Biochemist: Which surface does this minibinder cover on its target, a TNase-like domain-containing protein from Bacteroidota?

The target sequence is: MQYNAKAPYVVETHWQIDEVLDGDSIIICNQFTRMKKEIRLYGLDAPEVKLNRKMIEDEEKSHLPAHYLLQLGLKSLYFVLSVAPPKTPVTIITEQDNYYDYWNRQLGYVILPGGECLNDLLLINGYAKAVQQYYCGRLAEFQKLNRQAQLNRVGLYRDVKVF

The starting binder is: SRARLRRSIIQLAEEAERHGNPTVVAAAQRLLDMLDKGLISERQVRRILTSLAQDPEAFPIMAHVDWDPEDMEEFEEAYERAR

The two are predicted to dock like this:
Amino acid sequence: MQYNAKAPYVVETHWQIDEVLDGDSIIICNQFTRMKKEIRLYGLDAPEVKLNRKMIEDEEKSHLPAHYLLQLGLKSLYFVLSVAPPKTPVTIITEQDNYYDYWNRQLGYVILPGGECLNDLLLINGYAKAVQQYYCGRLAEFQKLNRQAQLNRVGLYRDVKVF
Amino acid sequence: SRARLRRSIIQLAEEAERHGNPTVVAAAQRLLDMLDKGLISERQVRRILTSLAQDPEAFPIMAHVDWDPEDMEEFEEAYERAR
Repeated sequence: MQYNAKAPYVVETHWQIDEVLDGDSIIICNQFTRMKKEIRLYGLDAPEVKLNRKMIEDEEKSHLPAHYLLQLGLKSLYFVLSVAPPKTPVTIITEQDNYYDYWNRQLGYVILPGGECLNDLLLINGYAKAVQQYYCGRLAEFQKLNRQAQLNRVGLYRDVKVF
Repeated sequence: SRARLRRSIIQLAEEAERHGNPTVVAAAQRLLDMLDKGLISERQVRRILTSLAQDPEAFPIMAHVDWDPEDMEEFEEAYERAR
């Protein structure tokens, strides 16, 4: 993967997974300072694991009942935990001019010890969908990965055509 | 305790199967697996169960489970706030 050379990136090393909140949000902990912060993954959206306004909106858009969306969200959560369990060291890459979302969470690409990007893994394996709401420089690439997962009926797409 | 929570989640899967709700069965089994593997904490499990309690199709099933009284109280409060 290449990051646009003209877009400044902030690269943060020496962090580790503290808690995986759902399929698109994690809490990370600095290995030296022990400071914690939440990272919202760029360019993707996973089904929610908490019933809130967002899940109600997802239910309306998807025409799936809330408890079914919760079950799908648990699958995405489980996938993230399988590849990035607590204490996994990670590198966070954030686009400097697109640093926070509307809720003031830091946006990021999450790089795993093998060099794989968690954002890519979720899309390739069908556990998240690409969305413009969490825009990033790699969105077009993410959209291609999402479409391939849909066509190949992998991950959540084994159970539903859309979520 | 963890053992009590674990037993209650097993009961949830059994009650969901008896009520013909395979979605709640799958959710309970997945929570149990994640808890048994140490991937999530009891606190996170309880937060997810509290979210499940807000679903009017899931709560009646949960109400048949022998939860810790403090957990059941939290589930009931979550259900009532969502109604």

Structural biologist: Mostly a helical face running from target Ala66 to Leu81, along with strand residues Glu19 to Leu21 and nearby loops, including Val49 to Leu51. The binder meets it mainly with its second and third helices. Every structure here is modelled, and every verdict on binding is a prediction from it, not a measurement.

Biochemist: The first step is Ala27→Ile, in binder helix 2. What happens?

Structural biologist: The alanine only grazes target Gln71 and Leu74. The variant outperforms the start by a wide margin in silico and becomes the incumbent, the design that later mutations build on and are compared with. Isoleucine rests against target Leu70, Gln71 and Leu74, probably filling space that a methyl group leaves empty.

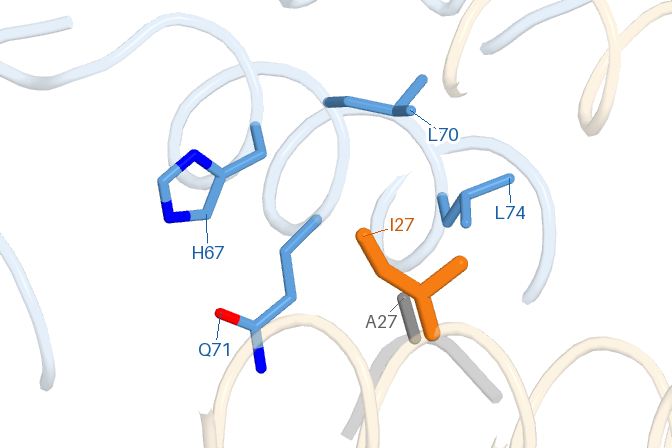
Ala27→Ile, with the old side chain gray, the new one orange, and target His67, Leu70, Gln71 and Leu74 blue. Dashes in these pictures mark polar contacts in a single prediction; only those that persist from model to model count as bonds in the text.

Biochemist: And next door, Ala26→Ser?

Structural biologist: Ala26 lies against target Gln71. Serine is computed to be unfavorable, so alanine stays. The hydroxyl does hydrogen-bond to Gln71, but that may not repay the cost of shedding its water.

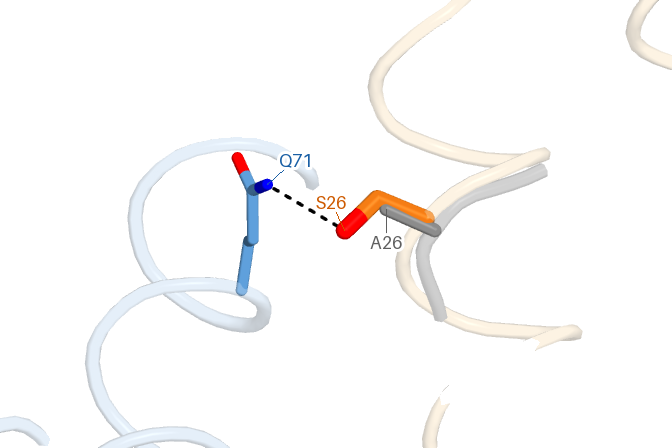
Ala26→Ser beside target Gln71.

Biochemist: What about Ile9→Leu with Arg30→Met?

Structural biologist: Ile9, in helix 1, has no lasting target contact, while Arg30, in helix 2, lies across target Leu74, Lys75 and Tyr78. This is a better predicted binder, and both mutations carry forward. Met30 keeps those partners, Leu9 stays off the interface, and binder Asn21, Val24 and Leu52 gain contacts with target His67. A neutral, greasy chain plausibly suits this patch beside a lysine, though neither mutation is tested alone.

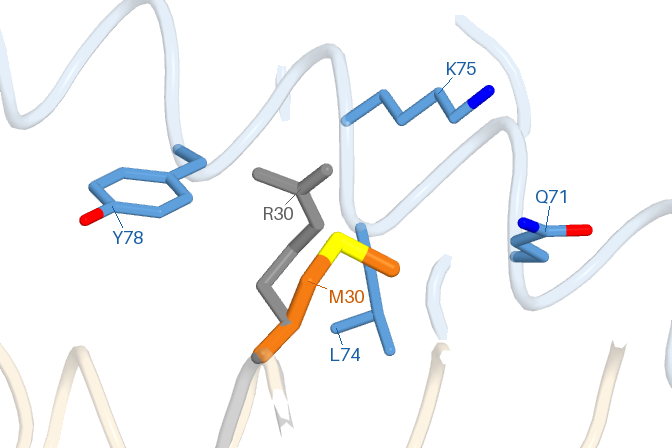
Arg30→Met with target Gln71, Leu74, Lys75 and Tyr78.

Biochemist: In helix 3, how do Arg43→Tyr and Ile48→Val fare together?

Structural biologist: Arg43 forms a salt bridge with target Glu19, and Ile48 sits on target Leu70 and Leu74. The pair underperforms badly in silico. Tyr43 finds no stable partner, Val48 reaches only Leu74, and binder Asn21, Val24 and Leu31 lose contacts too. The missing charge, the thinner packing or both could be responsible.

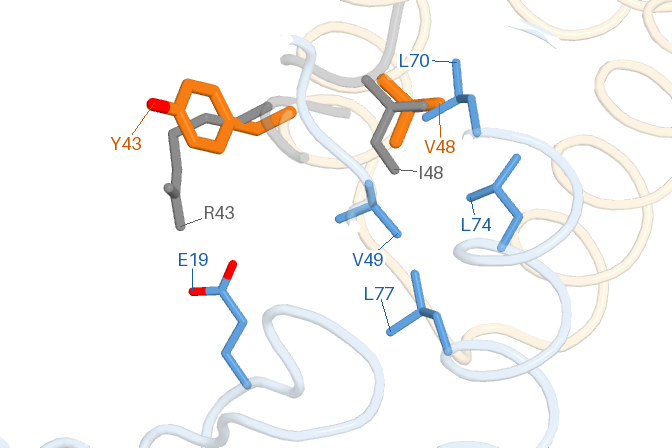
Ile48→Val and Arg43→Tyr with target Glu19, Val49, Leu70, Leu74 and Leu77.

Biochemist: What does Thr23→Ile do?

Structural biologist: Thr23, early in helix 2, touches target His67, Tyr68 and Gln71. By the model, the variant is far less likely to bind. Isoleucine meets the same residues, but binder Asn21 and Val24 lose target His67, and binder Leu31 loses target Leu74. Replacing the hydroxyl with hydrocarbon may disturb how the helix sits.

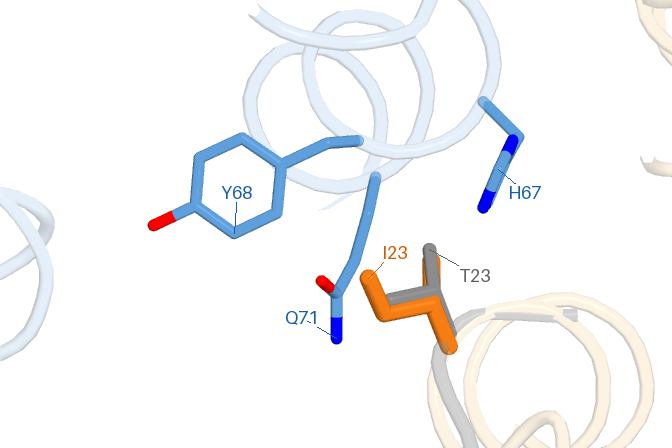
Thr23→Ile against target His67, Tyr68 and Gln71.

Biochemist: Suppose Thr23→Ile comes with Leu52→Asp?

Structural biologist: Thr23 has the partners just described, and Leu52, in helix 3, leans on target His67 and Leu70. This is a poorer predicted binder than the incumbent. Ile23 keeps the threonine's partners, Asp52 merely brushes target Leu51, and binder Asn21 and Asp55 lose their hydrogen bonds to His67. A carboxylate seems ill suited to that packing role, yet the contacts don't explain why the drop is smaller than with Ile23 alone.

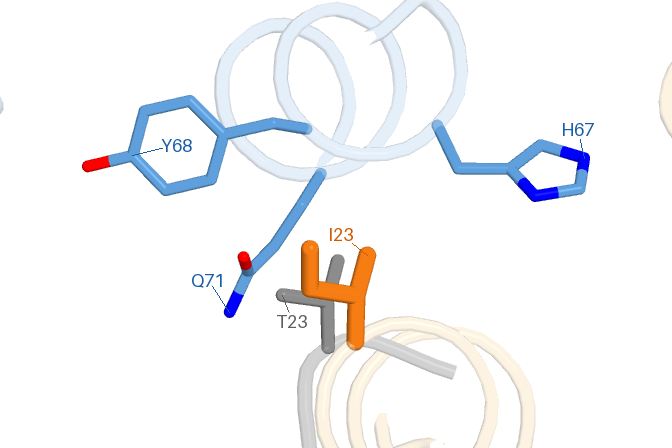
Thr23→Ile in the double variant, with target His67, Tyr68 and Gln71.

Biochemist: How about Leu31→Trp plus Asp33→Leu, both in helix 2?

Structural biologist: Leu31 contacts target Leu74, and Asp33 hydrogen-bonds to target Tyr78. The combination is computed to be strongly unfavorable. No reliable bound arrangement emerges, so crowding by tryptophan and loss of the hydrogen bond are only guesses at the cause.

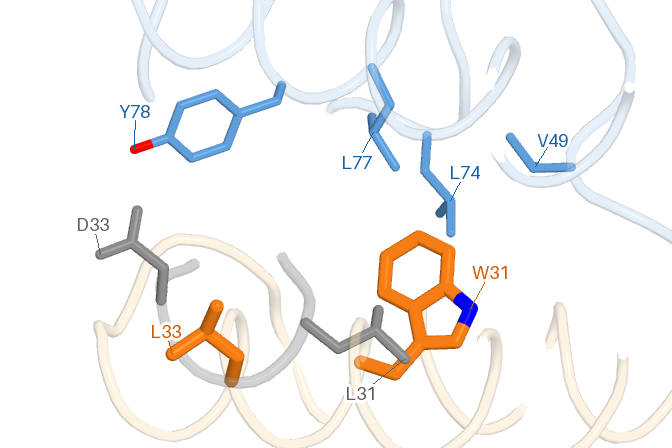
Leu31→Trp and Asp33→Leu with target Val49, Leu74, Leu77 and Tyr78.

Biochemist: And Thr23→His with Glu57→Lys?

Structural biologist: Thr23 meets target His67, Tyr68 and Gln71, and Glu57, in a binder loop, also touches His67. The variant draws level in silico, so the incumbent stands. His23 keeps His67 and Tyr68 and hydrogen-bonds to Gln71, while Lys57 adds target Glu59. Elsewhere some packing is gained, but binder Asp55 nears the like-charged Glu59 and binder Ser51 loses target Lys50. These effects may cancel, and position 23 may accept a larger residue if it is polar.

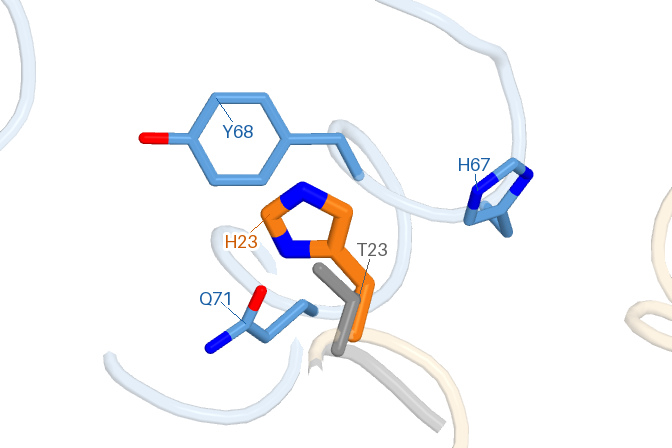
Thr23→His with target His67, Tyr68 and Gln71.

Biochemist: The next step pairs Met30→Asn with Ser51→Trp. What follows?

Structural biologist: Met30 covers target Leu74, Lys75 and Tyr78. Ser51, in helix 3, touches target Lys50 and hydrogen-bonds to the backbone of target Leu51. The result is a much poorer predicted binder that cannot be placed with confidence. Asparagine may be too short and polar, or tryptophan too bulky, but the two effects can't be separated.

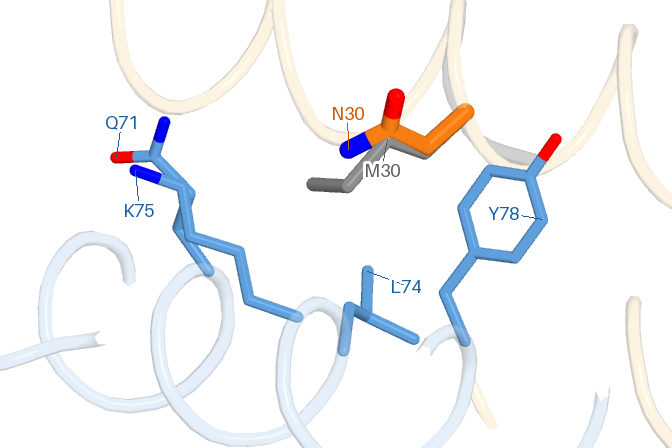
Met30→Asn, overlaid on the incumbent's pose, with target Gln71, Leu74, Lys75 and Tyr78.

Biochemist: What about Asp33→Phe alone?

Structural biologist: Asp33 makes that hydrogen bond to target Tyr78. Phenylalanine underperforms severely in silico, leaving no trustworthy complex to inspect. Its ring cannot replace the carboxylate as an acceptor, which suggests that the polar link matters.

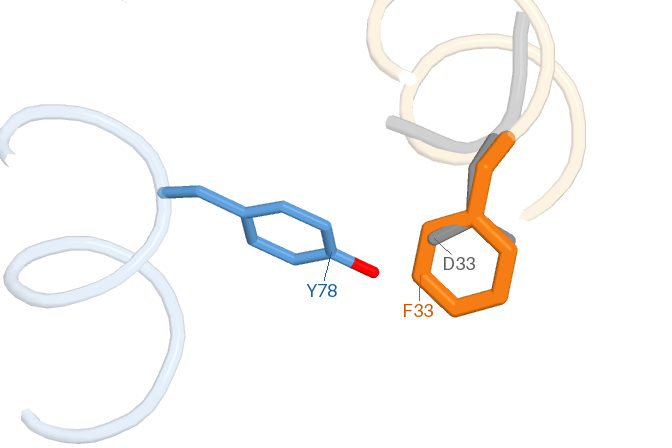
Asp33→Phe, overlaid on the incumbent's pose, beside target Tyr78.

Biochemist: And His64→Pro?

Structural biologist: His64 sits in a binder loop without persistent target contact. Proline is computed to be favorable and joins the incumbent. It makes no steady contact either, and binder Ile27 loses target Leu70, so the contacts don't explain the gain. Proline might stiffen the loop.

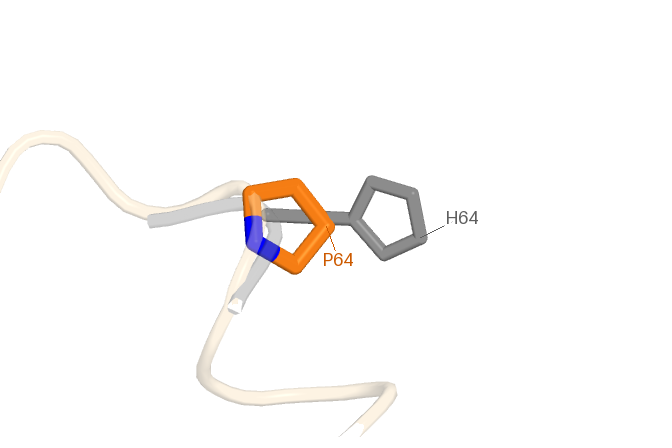
His64→Pro, with no target residue near enough to draw.

Biochemist: What comes of Arg47→Tyr, in helix 3?

Structural biologist: Arg47 is salt-bridged to target Glu19. By the model, the variant is about as likely to bind, and arginine stays. Tyrosine leans on target Lys50 instead, perhaps making up for the lost ion pair.

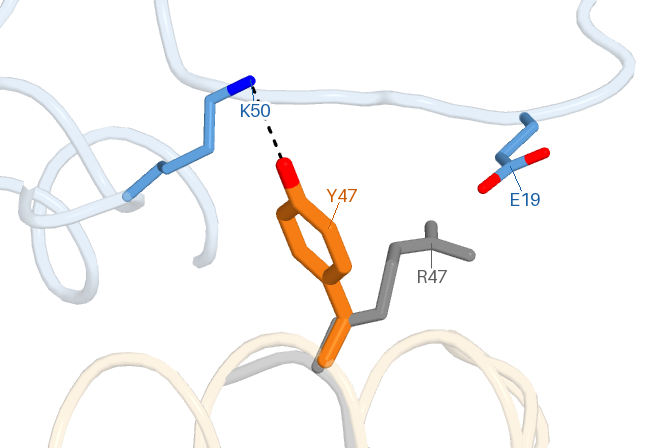
Arg47→Tyr with target Glu19 and Lys50.

Biochemist: Take Asp33→Thr with Lys37→Tyr. How does that compare?

Structural biologist: Both original residues hydrogen-bond to target Tyr78 from helix 2. The pair is computed to be highly unfavorable. Neither replacement holds a target contact, binder Met30 slips off Tyr78, and binder Asn21 loses target His67. The polar links probably help seat this end of the helix.

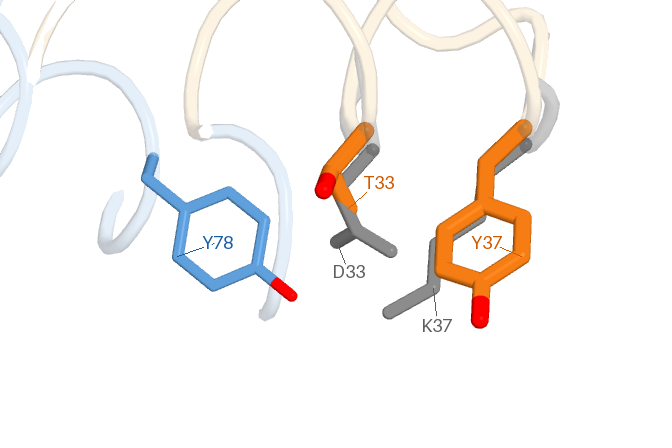
Asp33→Thr and Lys37→Tyr around target Tyr78.

Biochemist: And Ile40→Trp with Gln44→His?

Structural biologist: Ile40, in a loop, just skims target Leu81, and Gln44, in helix 3, hydrogen-bonds to the backbone of target Val20. The model makes this variant far less likely to bind and leaves its placement uncertain. Tryptophan could disrupt the turn between the helices, or histidine could miss the backbone bond.

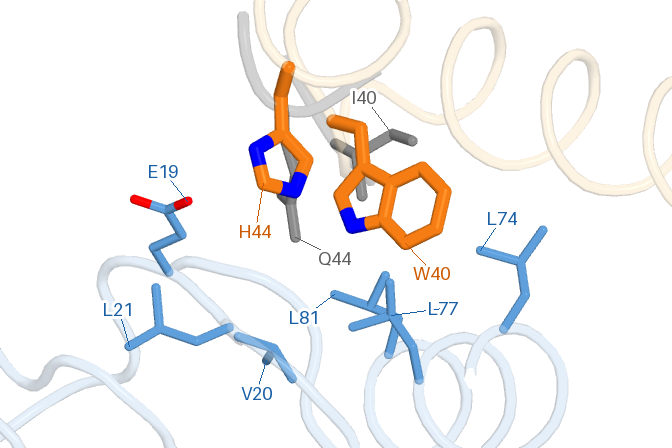
Gln44→His and Ile40→Trp, overlaid on the incumbent's pose, with target Glu19, Val20, Leu21, Leu74, Leu77 and Leu81.

Biochemist: What does Val24→Ser do?

Structural biologist: Val24, in helix 2, nestles against target His67. Serine gives a far poorer predicted binder. That contact disappears, as do those of binder Asn21 with His67 and binder Met30 with target Tyr78, despite new packing on target Leu70 and Gln71. Valine's nonpolar bulk likely supports the fit around the histidine.

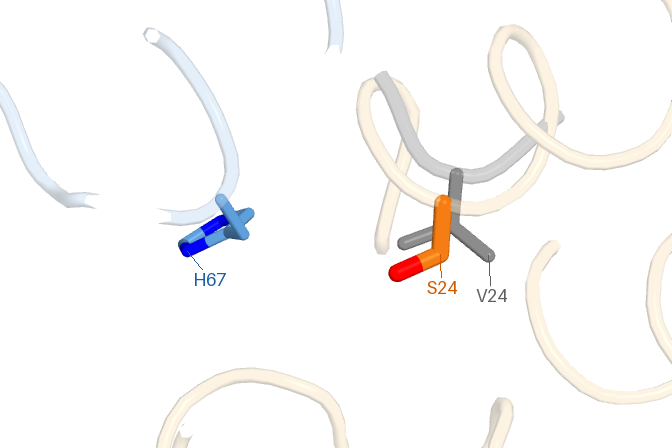
Val24→Ser beside target His67.

Biochemist: How about Gln44→Arg with Asp55→Tyr?

Structural biologist: Gln44 bonds to the backbone of target Val20. Asp55, in the loop after helix 3, hydrogen-bonds to the backbone and side chain of target His67. In silico, this step underperforms heavily. Arg44 keeps Val20, adds target Leu21 and pairs with target Glu19, which binder Arg47 loses. Tyr55 touches only target Leu51, while binder Asn21 loses His67 and binder Met30 loses target Tyr78. The losses around His67 may outweigh arginine's additions, though neither mutation is isolated.

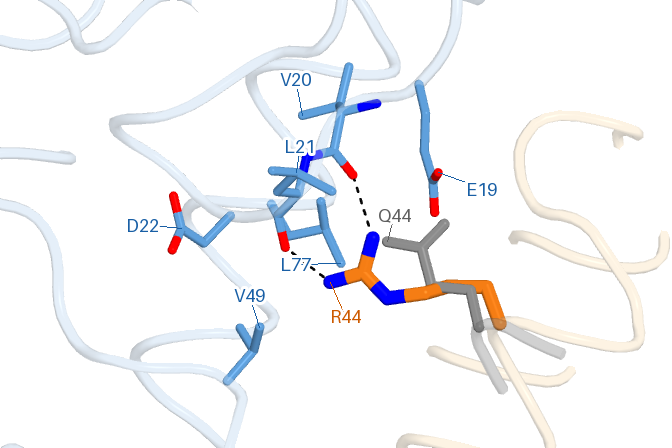
Gln44→Arg with target Glu19, Val20, Leu21, Asp22, Val49 and Leu77.

Biochemist: And Met30→Glu?

Structural biologist: Met30 spans target Leu74, Lys75 and Tyr78. Glutamate is computed to be very unfavorable, with no dependable binding geometry. Despite the nearby lysine, this patch seems to prefer a long nonpolar surface, which methionine and arginine's stem offer more of than glutamate or asparagine.

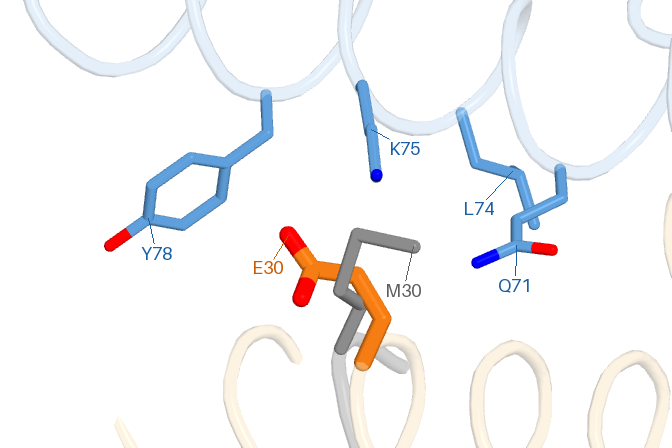
Met30→Glu with target Gln71, Leu74, Lys75 and Tyr78.

Biochemist: What happens with Ala58→Gln?

Structural biologist: Ala58, in a binder loop, touches target His67. The variant is much less likely to bind, by the model. Glutamine keeps the contact and adds a hydrogen bond, but binder Asn21 loses its own bond to His67, binder Asp55 loses its packing there, and binder Met30 leaves target Tyr78. The longer chain probably crowds an occupied site.

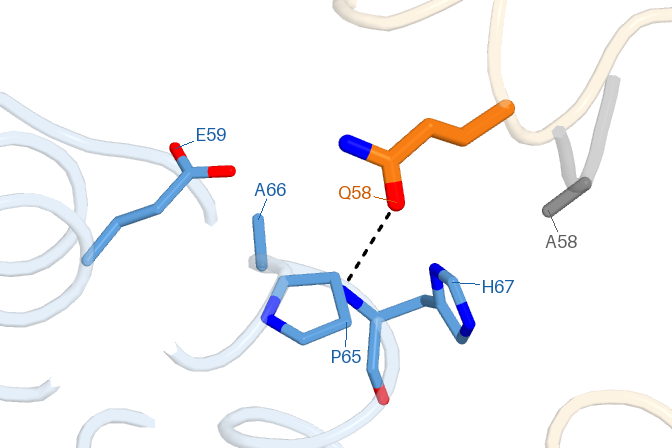
Ala58→Gln with target Glu59, Pro65, Ala66 and His67.

Biochemist: Which design ranks highest overall?

Structural biologist: The one carrying Ile9→Leu, Ala27→Ile, Arg30→Met and His64→Pro. It is a far better predicted binder than the start, with a confidently modelled interface.

Its sequence is: SRARLRRSLIQLAEEAERHGNPTVVAIAQMLLDMLDKGLISERQVRRILTSLAQDPEAFPIMAPVDWDPEDMEEFEEAYERAR

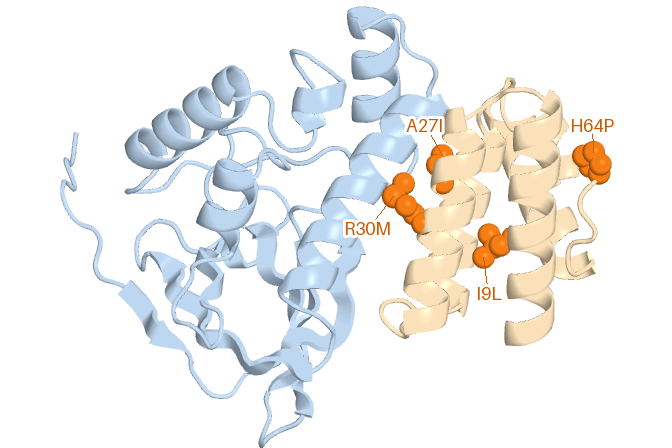
The whole final complex, with the target pale blue, the binder pale orange, and side chains that differ from the start as orange spheres.

Biochemist: So what does this target want from a binder?

Structural biologist: The predictions favor a nonpolar center over target Leu70 and Leu74, supplied by binder Ile27, Met30, Leu31, Met34, Ile48 and Leu52, with the clearest gain from isoleucine at 27. Around target His67, they favor hydrogen bonds from binder Asn21 and Asp55, a polar residue at 23, nonpolar Val24 and small Ala58. At the other end, they favor keeping binder Asp33 and Lys37 on target Tyr78. Binder Gln44 and Ser51 bond to the target backbone, though neither is tested alone, and position 47 accepts arginine or tyrosine.

They disfavor short polar or acidic residues in the center, hydrophobic replacements for binder Thr23 or Asp33, and extra bulk at 58. An added hydrogen bond does not by itself make a better predicted binder, particularly when neighboring contacts are lost along the way.